# Shaping a nanobody against a DUF2190 family protein

A proline in a surface loop is the landmark of this site on the target, a DUF2190 family protein from Chloroflexota. Side chains of the starting nanobody gather around it, while others reach acidic residues, a short turn and a strand with backbone free for hydrogen bonding. All the structures and binding outcomes described here are computed, and none is measured.

Target sequence: MGYADGHHDSPADTKDRLTRVGSKYRATPTGVADGDNVYLLVDSGGRLITRAQYRAATFKVIDAVAITAGTPATVWTPASGKTVRLLGWALSSTAGAALEFQDSGTPGTVIAQTPLLAAAGVHNSPDIGEGVALAAADNTLELDVTATSTVSGMVFGVEE

Starting nanobody: DVQLVESGGGLVQPGGSLRLSCVASGFRFGRSTMGWVRQAPGKGLEWVSDIYVDGTTEYADSVKGRFAISRDNAKNTLYLQMNRLKPEDTAVYYCARHSRDIDEGGNTYKLIAGQGTQVTVSS

Predicted structure:
């Protein structure tokens, strides 16, 4: 038994032969049983068909909390045995400040920080990709400010 | 590891003075609100004084005008100058780093404190 190779862009009457690349599951409304072999899917122009899978996020609301500079507030205590991974934030402050995200396991160590604002304003995270994990399970996420301010909004991420 | 090591306590006569020191490690001392609390024999913790990052200080009424809190951020050291000491000031004095917990529907203050230093003012 021999292999015959097909080429990409072969004539329509030529059977292309490819090394199969399987996916184990496709969450579409129809068409594939568990354990089936499938090809990577492309459209008629050869573009790969993909769908991003989002992680289930935890959101922690900060409801107009006055934070004194140098006295951090714990804003996220994970479930026992879980590690917090910070993925982003949407916050405001009532004074010109930077916001400091800190890890309770290494008090005062800043794991993420916003730009310093000259006056009251908004601190929205950029896309921080994989985010920032705290150093150990059970460590809490703390929030400090470089100038005493009332902070409102949310932080979000995952517990893993 | 967070460590707070108090020193400078001892036995002193009424009207005397002592200077307590607290050497800190394992955290950003200069960016932390620091303070002193004390515990007299058979009593609960009593707040004494705080010093904030901006250098502002606050004192309990019982020590106002007699005690002075200060810090040296280059040496990671907190100080408490205690003057005109009274027998009522006899206590174990603890250096403390303050934090606050607002998650889980609470609004509580937390303290990380050292082992303490004994101050005894004998009448």
């Amino acid at each position: 038994m021999g292999y015959a190779d097909g080429h990409h862009d072969s004539p329509a009457d030529t059977k292309d032969r490819l090394t199969r690349v399987g996916s184990k599951y496709r969450a579409t409304p129809t068409g594939v049983a568990d354990g089936d072999n499938v090809y990577l899917l492309v459209d008629s122009g050869g573009r790969l068909i993909t769908r991003a899978q989002y992680r289930a996020a935890t959101f922690k609301v900060i409801d107009a909390v006055a934070i004194t500079a140098g006295t951090p507030a714990t804003v996220w205590t994970p479930a026992s045995g879980k590690t917090v991974r910070l993925l982003g934030w949407a916050l405001s402050s009532t004074a010109g400040a930077a916001l400091e995200f800190q890890d309770s396991g290494t008090p005062g160590t800043v794991i993420a920080q916003t730009p310093l604002l000259a006056a009251a304003g908004v601190h929205n995270s950029p896309d921080i990709g994989e985010g920032v994990a705290l150093a150990a399970a059970d460590n809490t996420l703390e929030l400090d400010v470089t100038a005493t301010s009332t902070v409102s909004g949310m932080v979000f991420g995952v517990e893993e | 590891d967070v460590q707070l090591v108090e020193s400078g306590g001892g036995l002193v006569q009424p009207g005397g003075s002592l200077r307590l020191s607290c050497v800190a490690s394992g955290f950003r001392f200069g960016r932390s609100t620091m303070g002193w609390v004390r515990q007299a024999p058979g009593k609960g913790l009593e707040w004494v004084s705080d010093i904030y990052v901006d250098g502002t200080t606050e004192y309990a009424d019982s020590v106002k005008g007699r005690f002075a809190i200060s810090r040296d951020n280059a040496k990671n050291t907190l100080y408490l100058q205690m003057n005109r000491l009274k027998p009522e000031d006899t206590a174990v004095y603890y250096c403390a780093r303050h934090s606050r917990d607002i998650d889980e529907g609470g609004n509580t203050y937390k303290l990380i404190a050292g082992q303490g230093t004994q101050v005894t003012v004998s009448s």

Numbering runs sequentially along each chain, not by an antibody scheme, and mutations are always in the binder.

The proline is target P107, touched at the start by binder V2 and R97. Binder R28 and R31 form salt bridges with target E100, and R31 also pairs with target D144. Binder T33 meets the target's turn at A69 to T71, while binder residues 99 to 103, in the long third binding loop, run along target P72 to T77.

## Round 1: D101P

The predicted effect of D101P is negative, so the starting design remains the running best. Binder D101 rests against target T74, between neighbours that hydrogen-bond to the target's backbone. Proline restricts the main chain and could disturb that pairing, although the variant cannot be placed reliably enough to check.

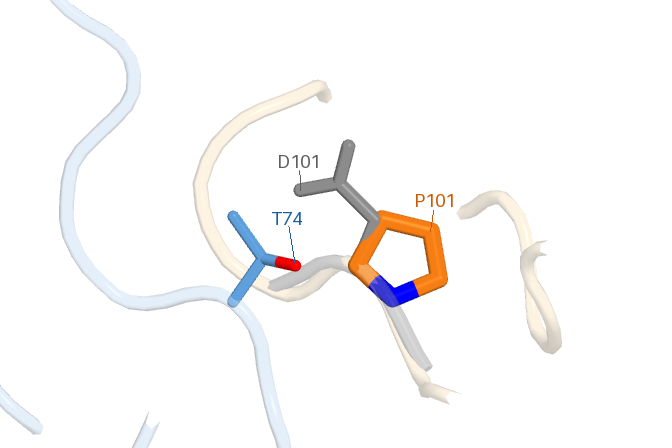
D101P beside target T74, with the old side chain in gray, the new one in orange and the target in blue. Here and below, any dashes link polar atoms that lie close in one sampled model; only those that persist from model to model count as bonds in the text.

## Round 2: R31T and D101S

With R31T and D101S, the nanobody is predicted to bind more weakly, and neither is kept. Besides its salt bridges, binder R31 donates a hydrogen bond to the backbone of target V145. Threonine lacks arginine's reach and charge, while serine removes the acidic group beside target T74. The variant's placement is uncertain, and either mutation could be responsible.

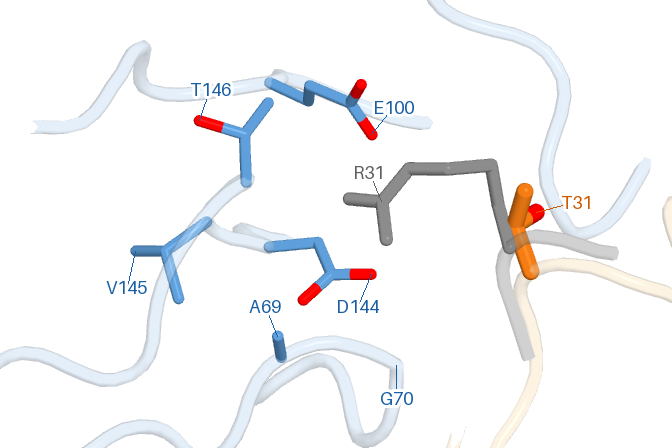
R31T with target A69, G70, E100 and D144 to T146.

## Round 3: T33G

T33G is expected to reduce affinity and is dropped. Binder T33 hydrogen-bonds to target T71 and to the backbone of target A69 and G70. No dependable arrangement emerges for the variant, but glycine has no hydroxyl and makes the chain more flexible, which plausibly loosens the hold on this turn.

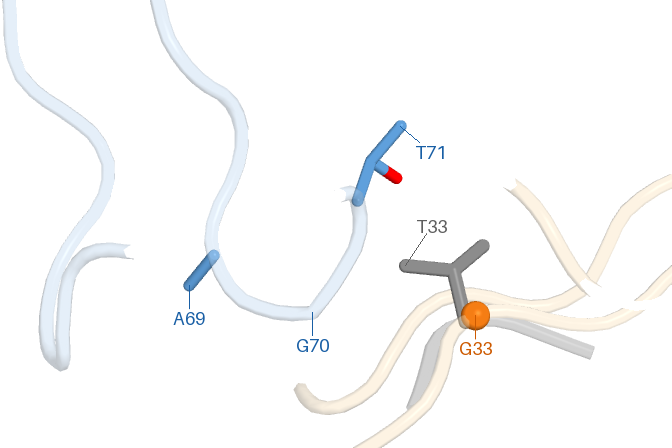
T33G at the turn formed by target A69, G70 and T71.

## Round 4: R28Y and Y52N

Together, R28Y and Y52N are expected to hurt, leaving the running best unchanged. Binder R28 pairs with target E100 and bonds to the backbone of target G108, while binder Y52 lies against target T68. Tyrosine cannot form arginine's salt bridge, and asparagine offers less surface than an aromatic ring. Either loss might matter, but the new contacts are unresolved.

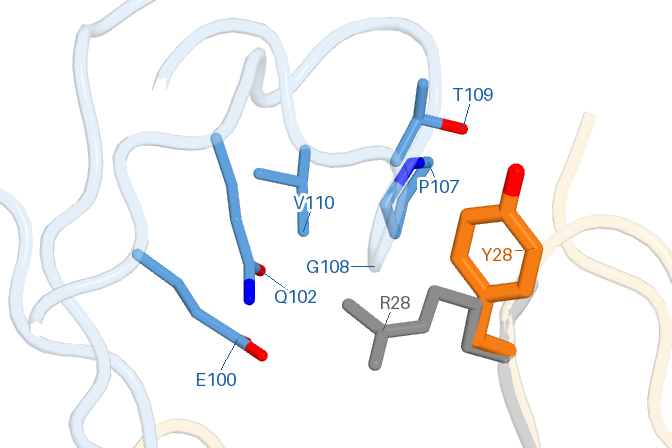
R28Y, with the variant laid onto the earlier design's pose, near target E100, Q102 and P107 to V110.

## Round 5: R31Y and V53W

The combination of R31Y and V53W has a strongly negative predicted effect and is discarded. Tyrosine removes the positive charge facing target E100 and D144. Tryptophan adds considerable bulk where binder V53 only grazes target A69 and G70. Lost charge pairing and crowding are both possible explanations, with no trustworthy structure to choose between them.

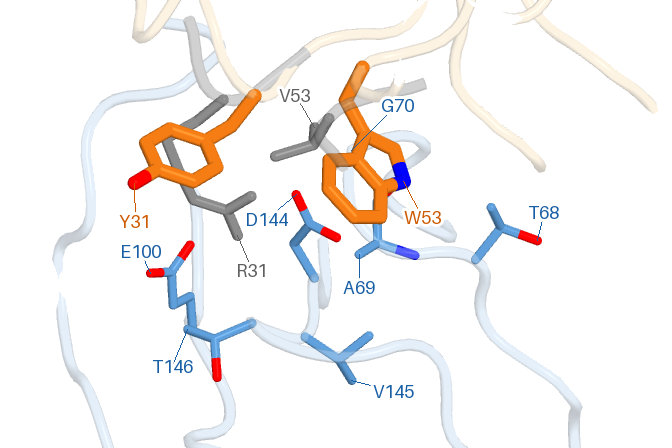
R31Y and V53W with target T68 to G70, E100 and D144 to T146.

## Round 6: F27H

The F27H variant is predicted to bind more weakly, so it is set aside. Binder F27 makes only glancing contact with target P107, and the variant's position on the target is unclear. Histidine is more polar than phenylalanine, suggesting that this position prefers a nonpolar group, either to face the proline or to support the binder's own loop.

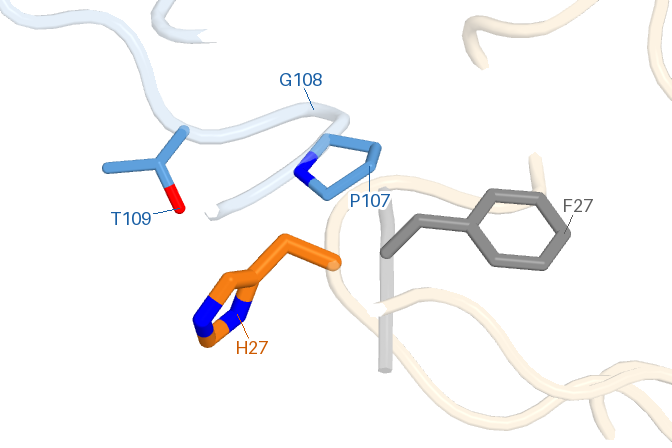
F27H near target P107, G108 and T109.

## Round 7: F27L and E104H

F27L with E104H is expected to enhance affinity, and this design becomes the running best. Binder L27 settles against target P107, which phenylalanine only brushed. Binder H104 lightly touches target K60, whereas the glutamate had no lasting contact.

Elsewhere, binder R28 gains a main-chain hydrogen bond with target P107, and binder R97 now meets target P72 and forms a salt bridge with target E142. Leucine may let this region seat more closely, though its contribution cannot be separated from that of histidine.

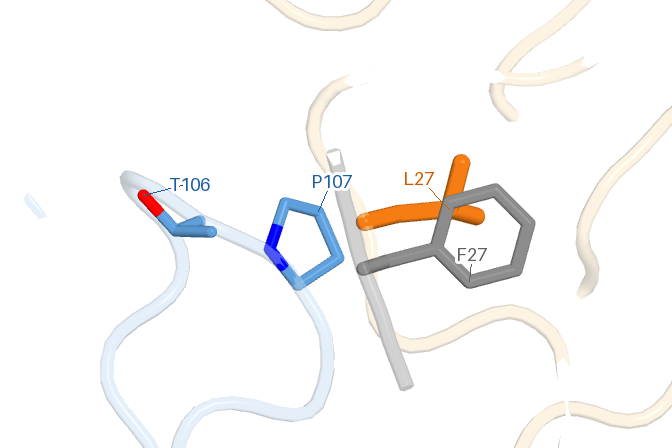
F27L beside target T106 and P107.

## Round 8: D101Y

D101Y is expected to hurt badly and is not carried forward. The aspartate lies against target T74, while the tyrosine variant has no reliable placement. That modest contact hardly explains so large a change. Since proline also fares poorly here, aspartate may help maintain the shape of the binder's loop.

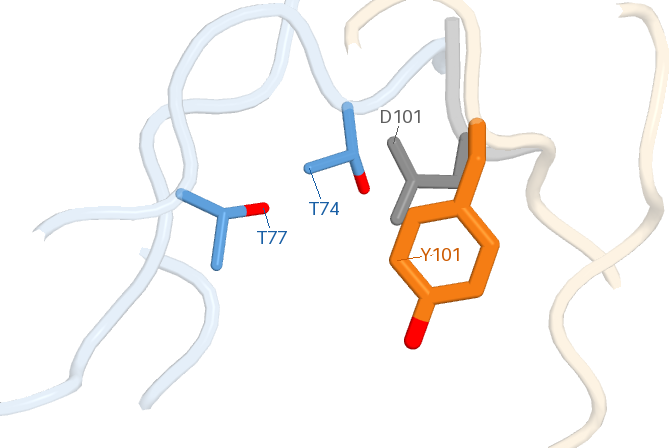
D101Y with target T74 and T77.

## Round 9: L27I and I112T

For L27I with I112T, the predicted effect is negative, and the running best stands. Isoleucine at binder position 27 still sits against target P107. Binder I112 also touches that proline, but the smaller, more polar threonine does not, and binder V53 loses its packing against target A69. Thinner nonpolar cover around the proline is a reasonable explanation, though isoleucine's different branching could contribute.

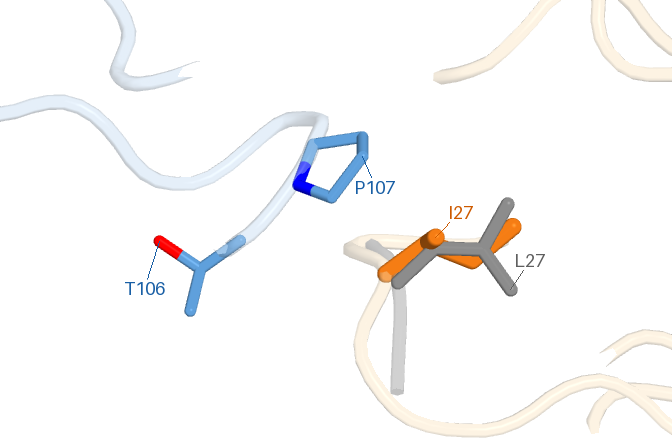
L27I next to target T106 and P107.

## Round 10: R100F and G106K

Carrying R100F and G106K, the nanobody is predicted to bind more tightly, and both enter the running best. Binder R100 hydrogen-bonds to the backbone of target A66 and touches target A73. Phenylalanine gives up that bond but spreads across target V65, T71, P72 and A73, preserving the main-chain pairing with target P72 and T74. This largely nonpolar patch seems better suited to a ring than to a charged group.

Binder K110 also gains a hydrogen bond to target T74, while binder R31 loses its salt bridge with target E100. Binder K106 makes no persistent contact, so phenylalanine is the likelier cause, although an indirect effect of lysine remains possible.

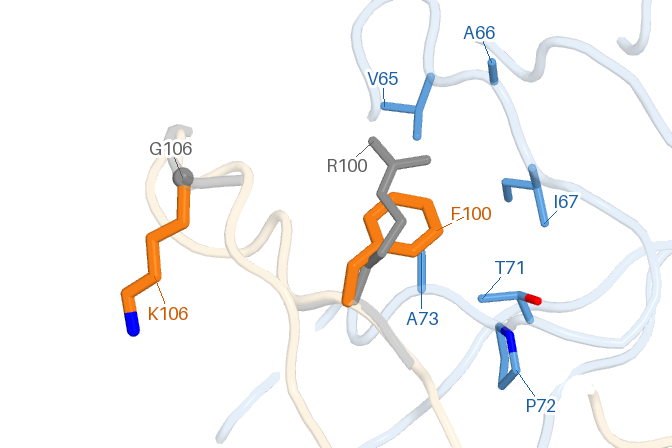
R100F and G106K with target V65 to I67 and T71 to A73.

## Round 11: R31Y and S32T

R31Y and S32T are expected to reduce affinity sharply, and neither is retained. In the running best, binder R31 bonds to the backbone of target V145, but tyrosine merely skims target G70 and D144. Binder position 32 stays in faint contact with target G70, and binder K110 loses its bond to target T74. Every replacement of binder R31 so far accompanies a setback, which suggests that arginine suits this acidic area, although none is tested alone.

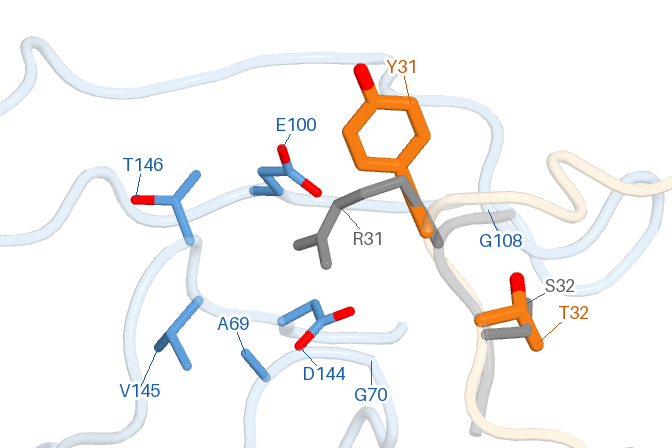
R31Y and S32T among target G70, E100, G108, D144 and V145.

## Round 12: S32M and Y52N

The predicted effect of S32M plus Y52N is strongly negative, so the running best is unchanged. Methionine reaches target P107, whereas serine only grazes target G70. Asparagine, however, gives up the tyrosine's contact with target T68, and binder T33 loses hydrogen bonds to target G70 and T71. Target E100 also switches partners from binder R28 to R31. The new packing apparently cannot offset a weaker grip on the turn.

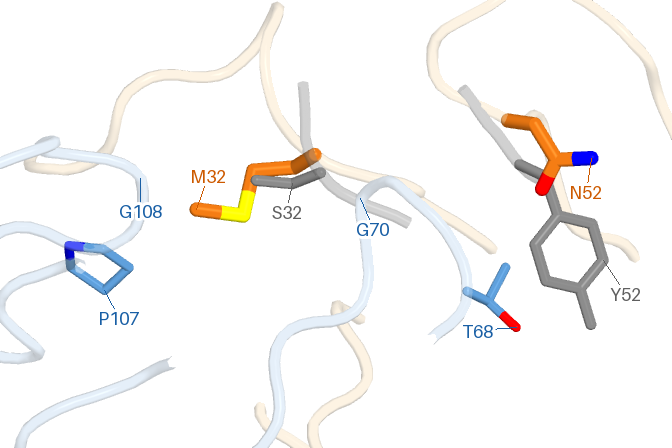
S32M and Y52N with target T68, G70, P107 and G108.

## Round 13: V53L and I102G

A design with V53L and I102G is predicted to bind far more weakly and is rejected. Binder I102 nestles among target I62, V65, A73 and V75. Glycine preserves the main-chain bonding to target T74 but leaves that hydrophobic patch uncovered. Binder F100, D103 and K110 also lose contacts, with target T71, K60 and T74 respectively.

There are gains: leucine extends binder position 53 from target A69 to G70, binder R31 pairs with target E100, and binder D103 adds a bond to target T77. The missing isoleucine side chain probably outweighs them, though the mutations are not tested separately.

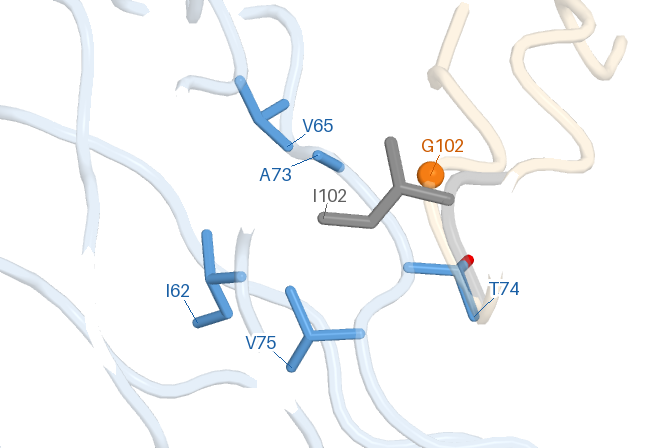
I102G against target I62, V65 and A73 to V75.

## Round 14: F100K and D101I

F100K and D101I are expected to hurt substantially, and both are left behind. Lysine behaves like the earlier arginine, bonding to the backbone of target A66 and touching A73, without the ring's packing on target V65, T71 and P72. Binder I101 scarcely reaches target T74, and binder K110 loses its bond there. The main-chain pairing at binder position 100 survives, which suggests that it needs suitable side chains around it.

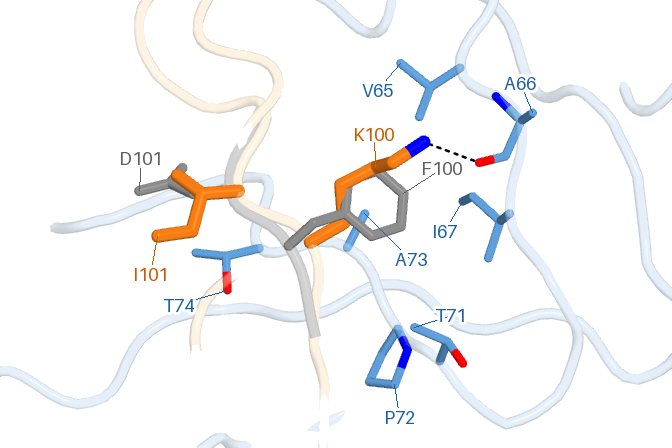
F100K and D101I alongside target V65 to I67 and T71 to T74.

## Round 15: G26V and D101K

Combining G26V with D101K is expected to reduce affinity greatly, so the running best holds. Valine loses the glycine's light touch on target T106 and P107, and nearby binder R28 loses its bonds to the backbone of target P107 and G108. Binder I102 also slips off target I62, although binder R31 pairs with target E100.

Lysine still lies against target T74, as aspartate does. Glycine may allow a loop shape that valine resists, or the charge reversal may unsettle the binder's third loop.

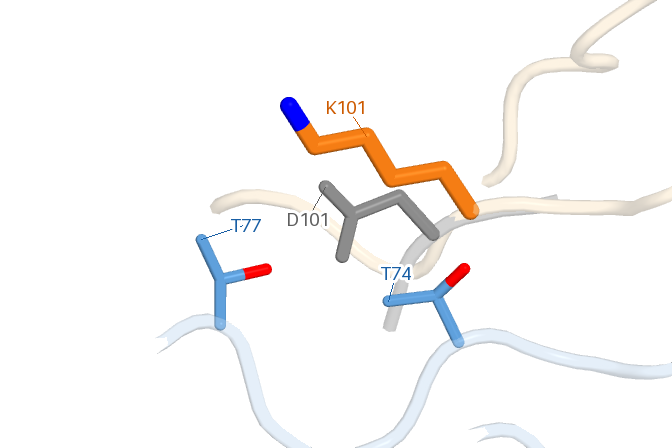
D101K near target T74 and T77.

## Round 16: Y109P

Y109P is expected to help and joins the running best. Neither tyrosine nor proline at this binder position stays in contact with the target, so the contacts do not explain the gain. One possibility is that proline stiffens the third loop in a shape suited to binding.

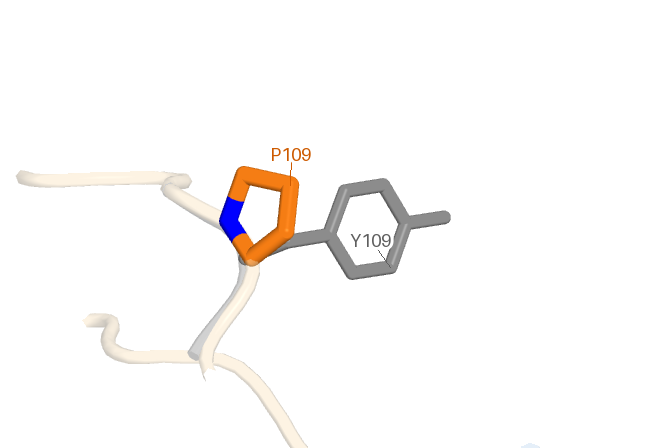
Y109P, with no target residue close enough to be drawn.

## Round 17: L27F and F100R

With L27F and F100R, both returns to starting residues, the design is predicted to bind more weakly and is not adopted. Binder F27 still contacts target P107, but binder R100 retains only the main-chain pairing, losing the ring's nonpolar contacts.

The additional interactions from round 7 also disappear: binder R28 with the backbone of target P107, and binder R97 with target P72 and E142. Because binder H104 and K106 remain, the result supports a benefit from L27 and F100 as a pair, without showing the share of each.

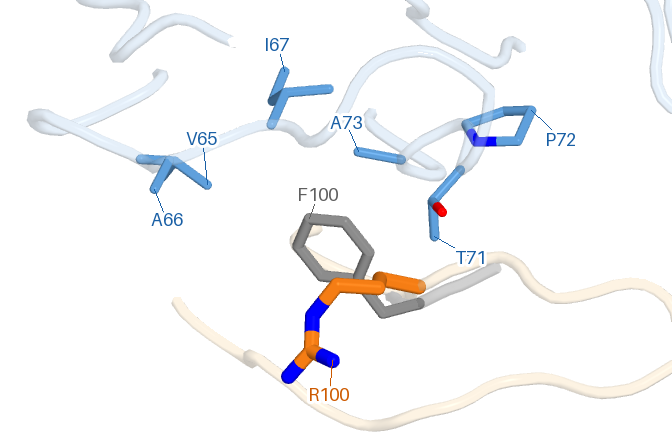
F100R with target V65 to I67 and T71 to A73.

## The final design and what the target favors

The overall best is the design from round 16. It carries F27L, R100F, E104H, G106K and Y109P and is predicted to bind far more tightly than the start, with a confidently modelled interface.

Final nanobody: DVQLVESGGGLVQPGGSLRLSCVASGLRFGRSTMGWVRQAPGKGLEWVSDIYVDGTTEYADSVKGRFAISRDNAKNTLYLQMNRLKPEDTAVYYCARHSFDIDHGKNTPKLIAGQGTQVTVSS

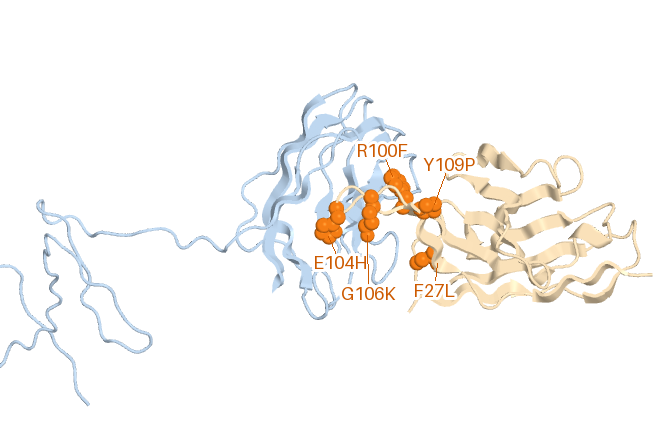
The whole final complex, with the target in pale blue, the binder in pale orange and the side chains that differ from the start as orange spheres.

The predictions favor a binder loop that pairs its backbone with target P72 and T74 while covering the adjacent nonpolar surface. An aromatic ring at binder position 100 and a branched hydrophobic side chain at 102 supply that cover, and binder D103 adds a salt bridge to target K60. Aspartate is preferred at binder position 101 over everything tried, for reasons its contacts leave unclear. Proline is favored at binder position 109, away from the interface.

Around target P107, the favored binder side chains are aliphatic, with L27 and I112 joining V2. The target's acidic residues are met by arginines: in the final model, binder R28 pairs with target E100, binder R31 with target E100 and D144, and binder R97 with target E142. At the target's T68 to T71 turn, the predictions favor the hydrogen bonding of binder T33 and the broad ring of binder Y52.

The clearest changes to avoid in the binder, each tested alone, are histidine at 27, glycine at 33, and proline or tyrosine at 101. Paired mutations also argue, less directly, against replacing G26, R28 or R31, putting a positive charge at 100, or shrinking the side chains at 52, 102 and 112.